# Shaping a nanobody against a TfoX N-terminal domain protein

A tryptophan, with its broad aromatic ring, sits on a strand of the TfoX N-terminal domain-containing protein from Paracoccus. The surface around it is the site for the nanobody studied here.

Target sequence: MARDARLEGAMRRDLGALPGLTERPMFGGLCFLLNRHMLCAIRQEGAMVRVGPARQAKVLAMTDVAPMIHQGRPSAGRVWLAGDSLSDDKTRARLAARAPETVRALPPKE

Starting nanobody: EVQLVESGGGLVQAGGSLRLSCAASGFTFDALFMYWYRQAPGKQRVVVASINMLGRTKYSNSVKGRFTISRDNAKNTVYLQMNSLKPEDTAVYYCARIGAYGLILEKHWGQGTQVTVSS

Co-folded model of the target and the binder:
């Protein structure tokens, strides 16, 4: 199991008290959701982060970001972020804290 | 499962060069991130170089300009070219790999290779 309470706490502080924000343990880590849409999933080794299709190319220029590959193809709007980079407040704030903007443009689930 | 094996360490005089290799074996996919760490005697293990899936690199200030990380995806191997070596570079060097297996990230470590730089 790869939970990281320190990184989870930092992410919780960055996201703040958004209405509709929930947390769920998933895949050995902690997933943050807004209106049931996944914003990110935090693990010790790294995180999956929803950045949206419009921002993905800019974000992939960073050294601590990798494309999320699903069935041999890049997943639109989602990236992996290396765990070492989550300790950097600027990187975390830039990527994870902006995930709610992308999700708010989506219809609420159910 | 992934196993990482480092090689290329040894004894070298100051100012010399070494090339470290780290080969991944077992069932593997392209690594998302590959790292070289080092641990000097009595010190904590610290990262000295990284390379991502797209080939972008990052270096610690202590090795920038002297060390070069590279990868060969066809061989599942990462390299560390170490030039202008100093006695302060003496350490056990470890490679590390972060890969995605389904929706889970996993980090693997090699066993390490000793680099000793004599004055």
């Amino acid at each position: 199991m790869a939970r990281d309470a320190r990184l989870e706490g930092a992410m919780r502080r960055d996201l703040g008290a958004l209405p509709g924000l929930t947390e769920r343990p998933m895949f050995g880590g902690l997933c943050f959701l807004l209106n049931r849409h996944m914003l990110c999933a935090i693990r010790q080794e790294g995180a999956m982060v929803r950045v949206g299709p419009a921002r993905q190319a800019k974000v992939l220029a960073m050294t601590d970001v990798a494309p999320m590959i699903h069935q041999g193809r890049p997943s639109a709007g989602r990236v992996w972020l290396a765990g070492d980079s989550l300790s950097d407040d600027k990187t975390r704030a830039r990527l994870a804290a902006r995930a709610p903007e992308t999700v708010r443009a989506l219809p609420p689930k159910e | 499962e992934v196993q990482l094996v480092e090689s290329g360490g040894g004894l070298v005089q100051a100012g010399g060069s070494l090339r470290l290799s780290c080969a991944a074996s077992g069932f593997t996919f392209d690594a998302l991130f590959m790292y070289w760490y080092r641990q000097a005697p009595g010190k904590q293990r610290v990262v000295v170089a990284s390379i991502n899936m797209l080939g972008r690199t990052k270096y610690s200030n202590s090795v920038k300009g002297r060390f070069t990380i590279s990868r060969d995806n066809a061989k599942n191997t990462v390299y560390l070219q170490m030039n202008s070596l100093k006695p302060e570079d003496t350490a056990v060097y470890y490679c590390a790999r972060i890969g995605a297996y389904g929706l889970i990230l996993e980090k693997h470590w090699g066993q390490g290779t000793q680099v000793t730089v004599s004055s």

All structures and binding effects described here come from computational prediction, not from laboratory measurement. Residues are numbered sequentially along each chain, without an antibody numbering scheme.

The tryptophan is target W80, and at the outset binder L32, A100 and L105 rest against it. Every replacement is made in the binder's recognition loops, CDR1 to CDR3, and each variant is compared with its parent, the best design so far.

## F33I, R56F, A100G and L105W

Is binding impaired by F33I, R56F, A100G and L105W together? Yes, the prediction is far worse. In the parent, F33 covers target D64, V65, A66, L81 and A82, R56 hydrogen-bonds to the target backbone, and A100 and L105 meet W80. The variant has no reliable pose, so no single replacement can be blamed.

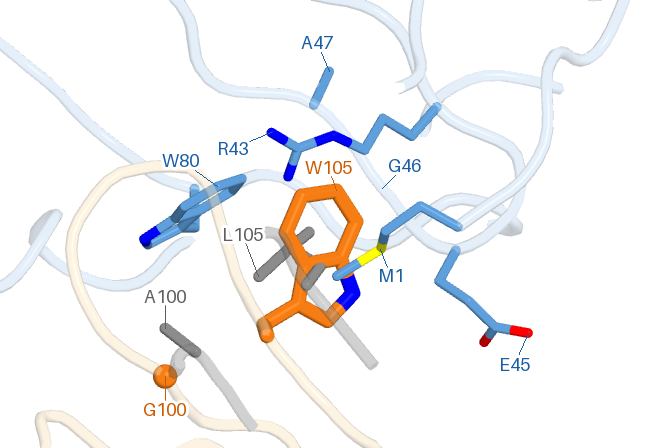
L105W and A100G, with old side chains in gray, new ones in orange, and target residues including R43, E45 and W80 in blue. Each close-up shows one of several predicted models, with close polar atoms joined by dashes; the discussion ignores those that don't recur across predictions.

## L32D, F33L, T57L and L103I

Do L32D, F33L, T57L and L103I make a stronger binder, a weaker one, or no difference? A much weaker one is predicted, with no dependable placement. Binder L32 normally touches target A66 and W80, where a charged aspartate is plausibly costly, but the contact residues F33 and L103 change too.

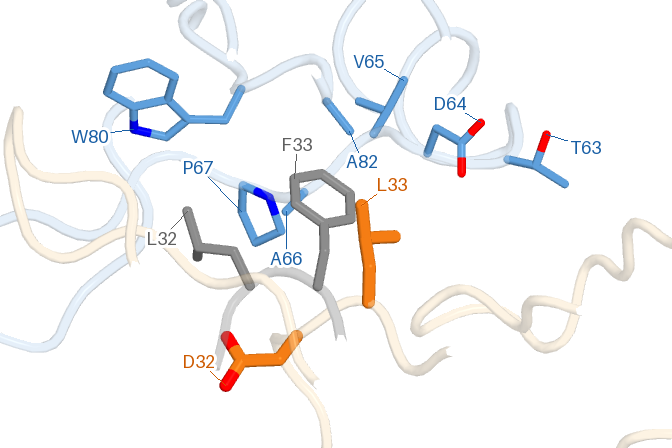
F33L and L32D near target D64, V65, A66 and W80.

## I98L

Is I98L worth synthesizing for tighter binding? Probably not, as predicted binding is about the same. In CDR3, isoleucine only grazes target E45, whereas leucine settles against it, as does binder K107. Meanwhile F33 loses target L81 and N52 loses its hydrogen bond to target M62. These shifts may cancel, and the parent stays.

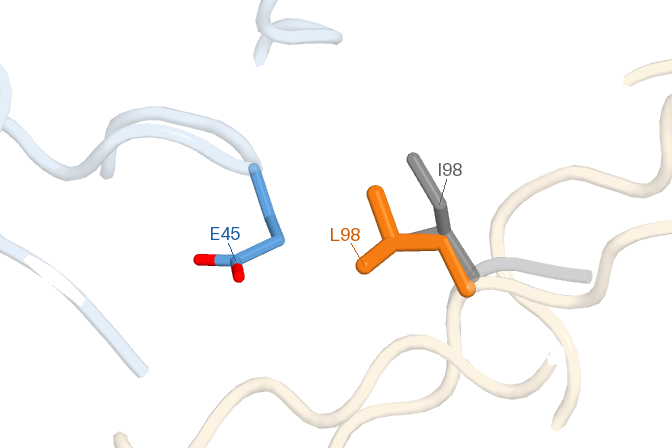
I98L beside target E45.

## N52L

What is the binding outcome of N52L? A large predicted reduction. This CDR2 asparagine hydrogen-bonds to the backbone of target M62, T63 and V65. Leucine leans on D64 and V65, but its side chain cannot form such bonds. Binder L32 also loses target A66, and F33 loses D64 and V65, suggesting that the asparagine helps seat CDR1 as well.

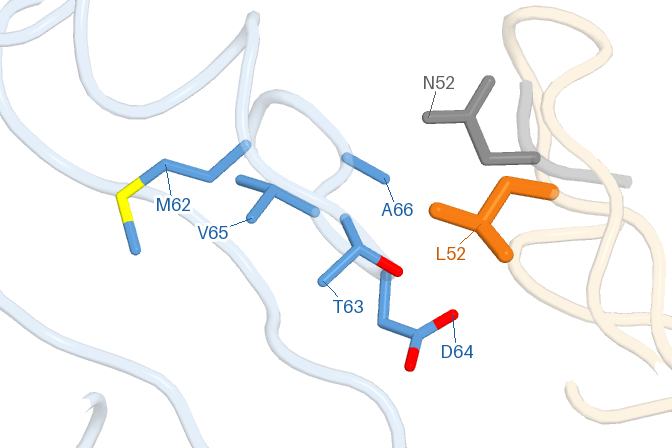
N52L beside target M62 through A66.

## K107I

How would you summarise the effect of K107I? Reduced binding, according to the model. The CDR3 lysine scarcely reaches target E45, while isoleucine packs against it and binder I104 gains contact with target F27. A likely explanation is that a positive charge near this glutamate is worth more than the added packing.

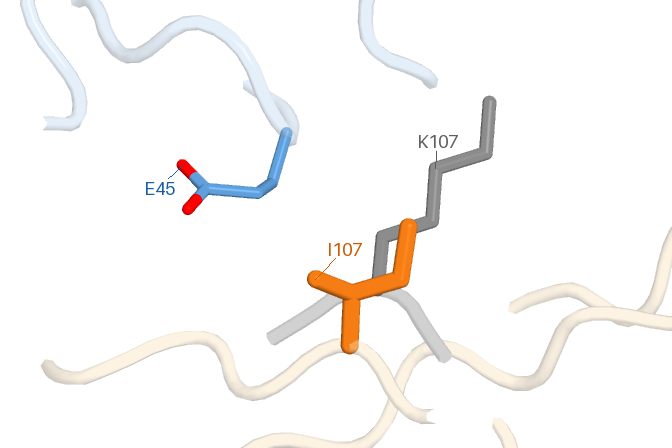
K107I beside target E45.

## L32F, L54Y, T57Q and E106N

Does binding suffer with L32F, L54Y, T57Q and E106N? Yes, it is predicted to suffer badly, and no convincing complex emerges. Binder L32 lies against target A66 and W80, and L54 against P67. Aromatic rings may be too bulky in these places, although the variant cannot separate that from the other replacements.

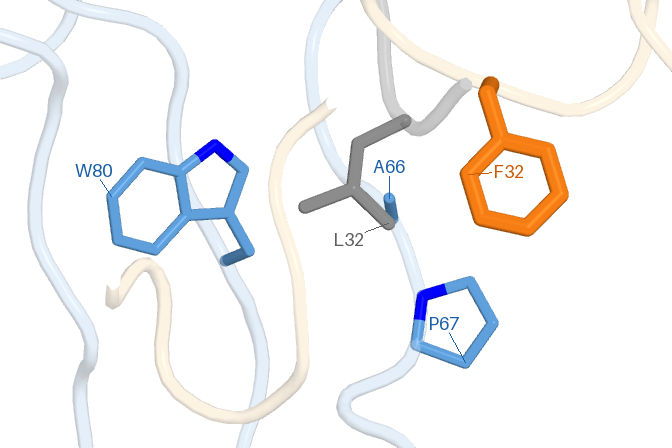
L32F near target A66, P67 and W80.

## L105Q

Where does L105Q belong: stronger, weaker or unchanged? Much weaker in the prediction. In the parent's CDR3, L105 nestles against target E45, G46 and W80 while its backbone hydrogen-bonds to R43. Glutamine alone is enough to leave the pose uncertain, probably because a polar amide substitutes poorly for leucine beside the tryptophan ring.

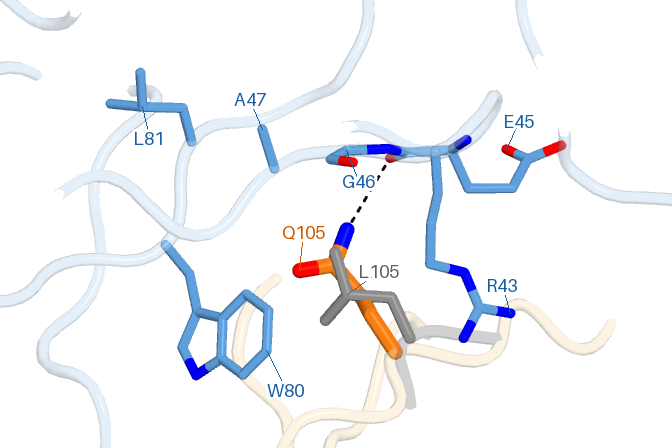
L105Q among target R43, E45, G46 and W80.

## L105E

Would L105E be worth making for a tighter grip? No, it is expected to bind far worse. The leucine's contacts again give way to an unreliable pose. Glutamate removes nonpolar surface from beside target W80 and brings a negative charge toward target E45, and both effects could contribute.

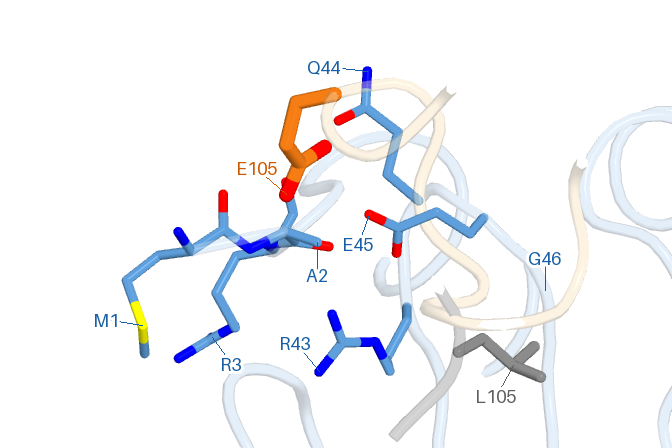
L105E, laid onto the parent's pose, near target R43, Q44, E45 and G46.

## L32N, L54F, T57S and L103W

What happens to binding with L32N, L54F, T57S and L103W? It drops steeply in the model, which cannot place the variant with confidence. The parent uses L32 against target A66 and W80, L54 against P67, and L103 against F27. With a leucine altered in every loop, the cause remains unresolved.

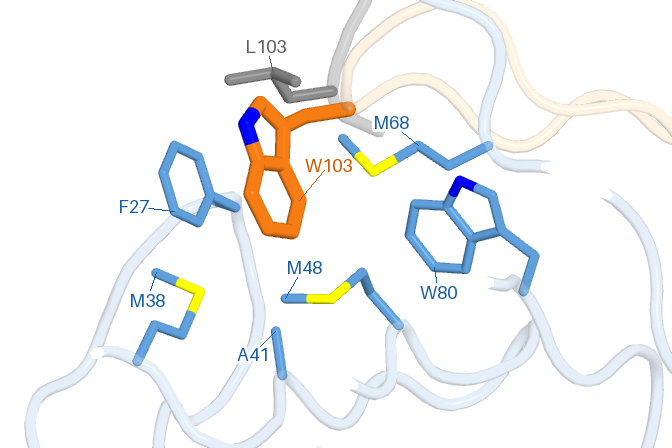
L103W near target F27, M38, M48 and W80.

## L32I, F33L, L105I and E106A

In brief, what follows from L32I, F33L, L105I and E106A? Greatly reduced predicted binding, without a trustworthy pose. Binder E106 has no steady target contact, and the other positions, which pack around target A66 and W80, stay hydrophobic. This hints that side-chain shape matters as well as oiliness, though no replacement is isolated.

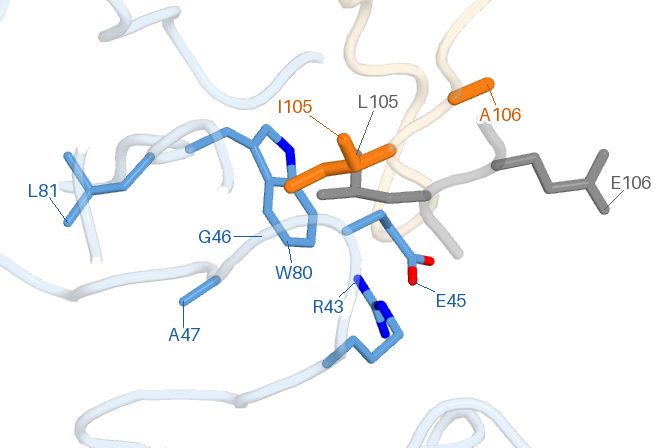
L105I and E106A with target R43, E45, G46 and W80.

## R56S

Is binding impaired by R56S? No, it is predicted to be preserved, and the parent is kept. The CDR2 arginine hydrogen-bonds to the backbone of target L60 and A61 and lies against A61 and T63. Serine merely brushes the latter pair, while binder K58 gains contact with T63. The arginine's bonds therefore appear dispensable.

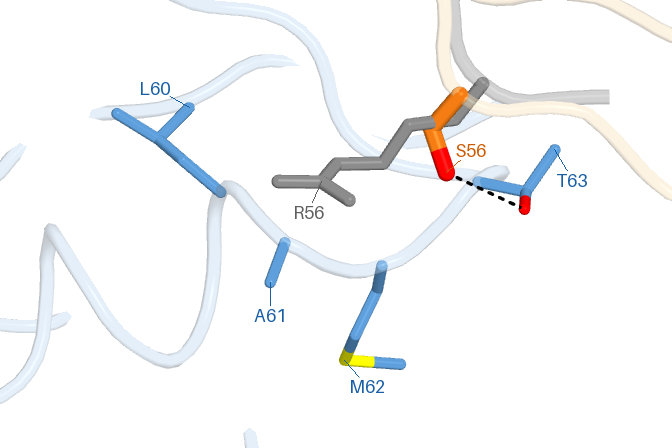
R56S beside target L60, A61, M62 and T63.

## A31I, I98L, E106D and K107R

Which bin fits A31I, I98L, E106D and K107R: stronger, weaker or no change? Far weaker, as computed, with no secure placement. In the parent, A31 and E106 lack steady contacts, and I98 and K107 only skim target E45. I98L alone is neutral and both charges are retained, so the contacts do not explain this loss.

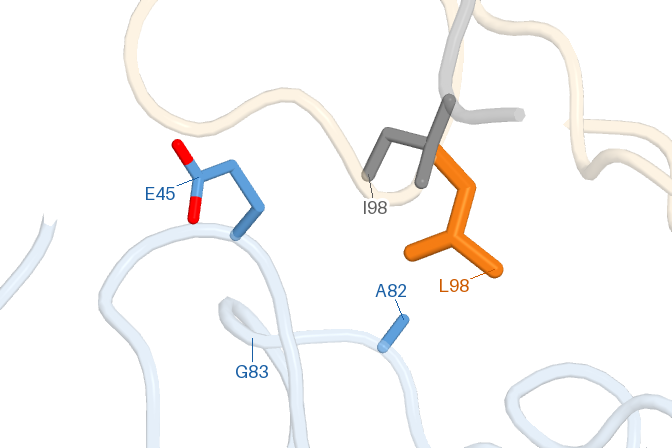
I98L, overlaid on the parent's pose, with target E45, A82 and G83.

## Y35T, R56S, K58A and I104L

Does the variant with Y35T, R56S, K58A and I104L merit synthesis? No, its predicted binding is far worse and its pose doubtful. Since R56S alone is tolerated, suspicion falls on the others or on the combination. Their contacts in the parent are only light: Y35 with target A82 and D84, K58 with T63, and I104 with R43.

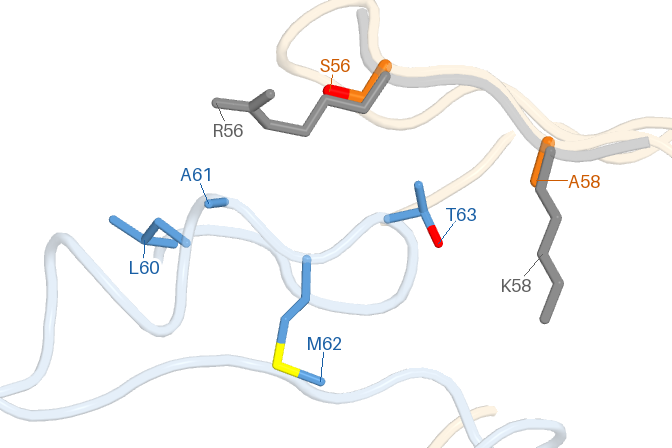
R56S and K58A, laid onto the parent's pose, beside target L60 through T63.

## R56N

What does R56N do to binding? No meaningful shift is predicted, so the parent remains. Asparagine keeps contact with target T63 but gives up the arginine's hydrogen bonds, and binder M53 loses target I69. As with serine, it seems that this position does not need a long, positive side chain.

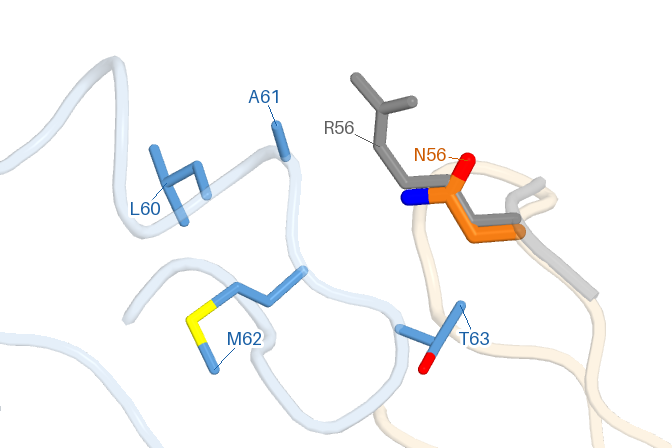
R56N beside target L60, A61, M62 and T63.

## N52I, K58E, I104T and E106D

How would you sum up N52I, K58E, I104T and E106D? Sharply reduced binding is predicted, and the complex is poorly defined. Isoleucine cannot make the hydrogen bonds from N52 to the target backbone, echoing N52L. However, K58E also reverses a charge near target T63, so the loss may have several sources.

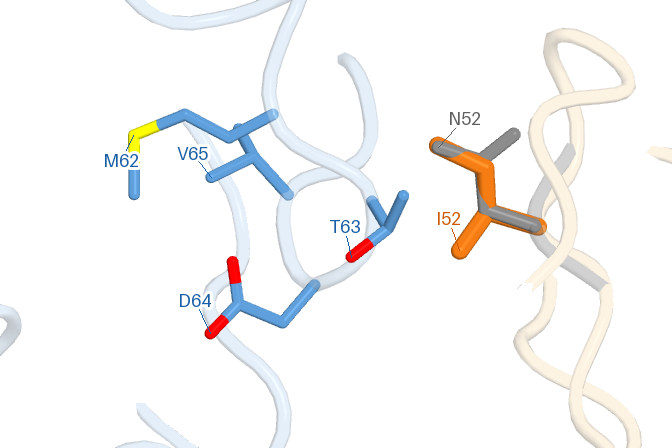
N52I, overlaid on the parent's pose, beside target M62 through V65.

## T57I

Does T57I impair binding? Not at all; predicted binding is enhanced, and this variant becomes the parent. Threonine and isoleucine both make only glancing contact with target T63, so the contacts offer no explanation. An effect on the shape of CDR2 is possible, but unproven.

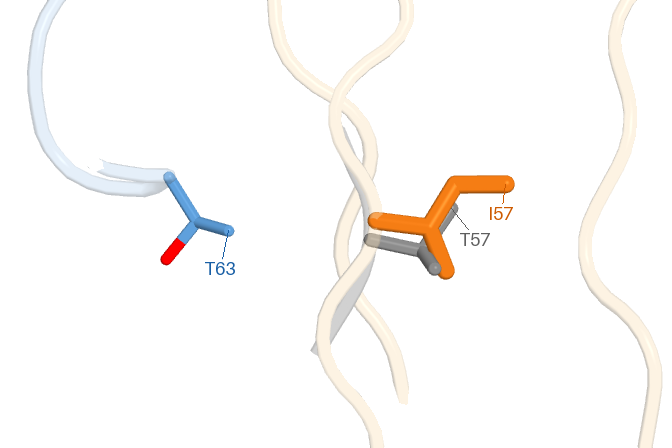
T57I beside target T63.

## D30P, R56N, I98L and A100G

Is the binder stronger, weaker or unchanged with D30P, R56N, I98L and A100G? Stronger in the prediction, and all four join T57I in the new parent.

Binder A100 rests on target W80, whereas G100 lightly touches I69, as does P30, where aspartate has no steady contact. N56 keeps the arginine's hydrogen bond to target L60 and its contact with T63, L98 grazes E45 and A82, and F33 loses L81. Notably, unchanged binder Y101 now lies against target I69 and hydrogen-bonds to the backbone of Q71 and G72.

Glycine may let CDR3 bend to seat that tyrosine, and proline may steady CDR1. R56N and I98L are each neutral on the earlier parent, but the credit here belongs to the set.

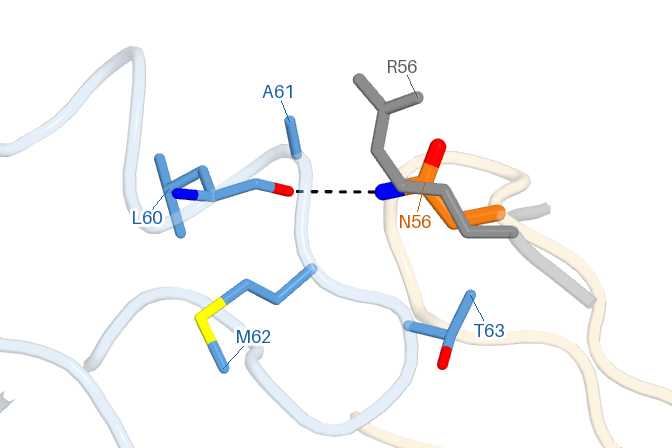
R56N with target L60, A61, M62 and T63.

## L54I

Is L54I worth synthesizing to tighten binding? No, it is predicted to bind worse. Leucine and isoleucine at this CDR2 position both contact target L60 and P67, so no lost partner accounts for the result. Isoleucine branches closer to the backbone and may fit the same spot less comfortably.

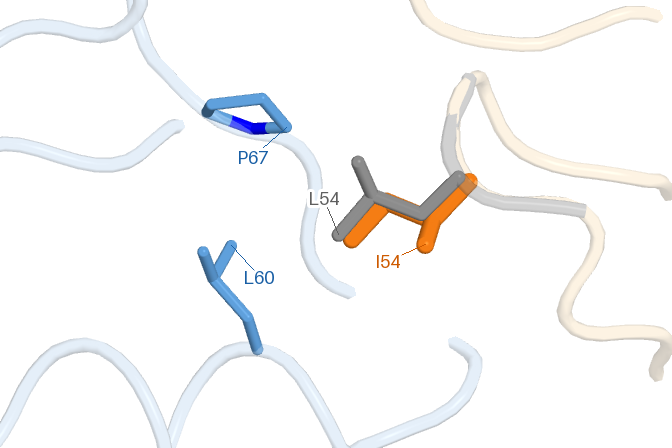
L54I with target L60 and P67.

## L103W

What is the binding outcome of L103W on its own? A predicted reduction. In the current parent, L103 sits against target F27, M38 and M48, and its backbone hydrogen-bonds to R43. Tryptophan keeps all of these and also reaches A41, M68 and W80, while binder N56 gains a hydrogen bond to target A61. The larger ring may crowd this hydrophobic pocket, so touching more residues need not mean a better fit.

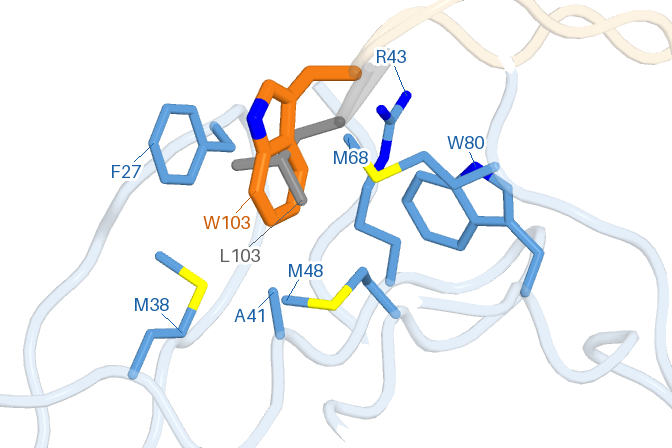
L103W among target F27, M38, A41, M48, M68 and W80.

## The best design and what the target favors

The best design carries D30P, R56N, T57I, I98L and A100G. It is predicted to bind far better than the starting nanobody, with a confidently modelled interface.

Final sequence: EVQLVESGGGLVQAGGSLRLSCAASGFTFPALFMYWYRQAPGKQRVVVASINMLGNIKYSNSVKGRFTISRDNAKNTVYLQMNSLKPEDTAVYYCARLGGYGLILEKHWGQGTQVTVSS

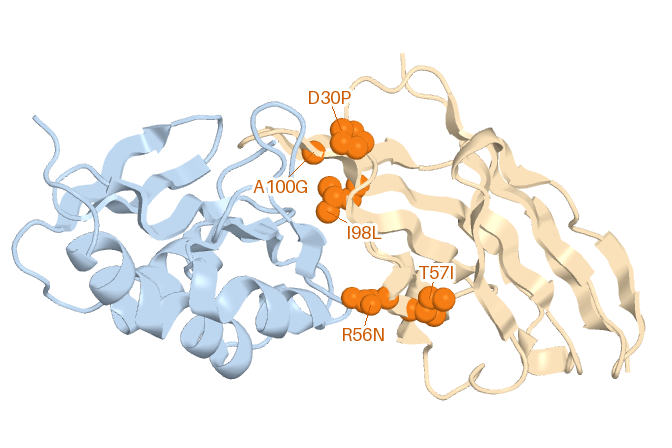
The whole final complex, with the target in pale blue, the binder in pale orange, and side chains that differ from the start as orange spheres.

The predictions favor well-fitted hydrophobic side chains, especially leucine at binder position 105 against target E45 and W80, at 103 against F27, M38 and M48, and at 54 against L60 and P67. Binder L32 and F33 cover the area around target A66 and seem worth keeping, although they are only ever replaced in groups. Binder M53, never varied, lies against target P67 and I69.

They also favor polar groups that meet the target's backbone: binder N52 at target V65 and, in the final model, Y101 at Q71 and G72. Lysine appears to suit the acidic parts of the site, with binder K107 beside target E45 and K58 forming salt bridges to D64 and D84. Position 56 accepts arginine, serine or asparagine, isoleucine is preferred to threonine at 57, and P30, L98 and G100 are favored only as part of a set.

The predictions argue against a hydrophobic residue at 52, a polar or acidic one at 105, isoleucine at 54 or 107, and tryptophan's extra bulk at 103.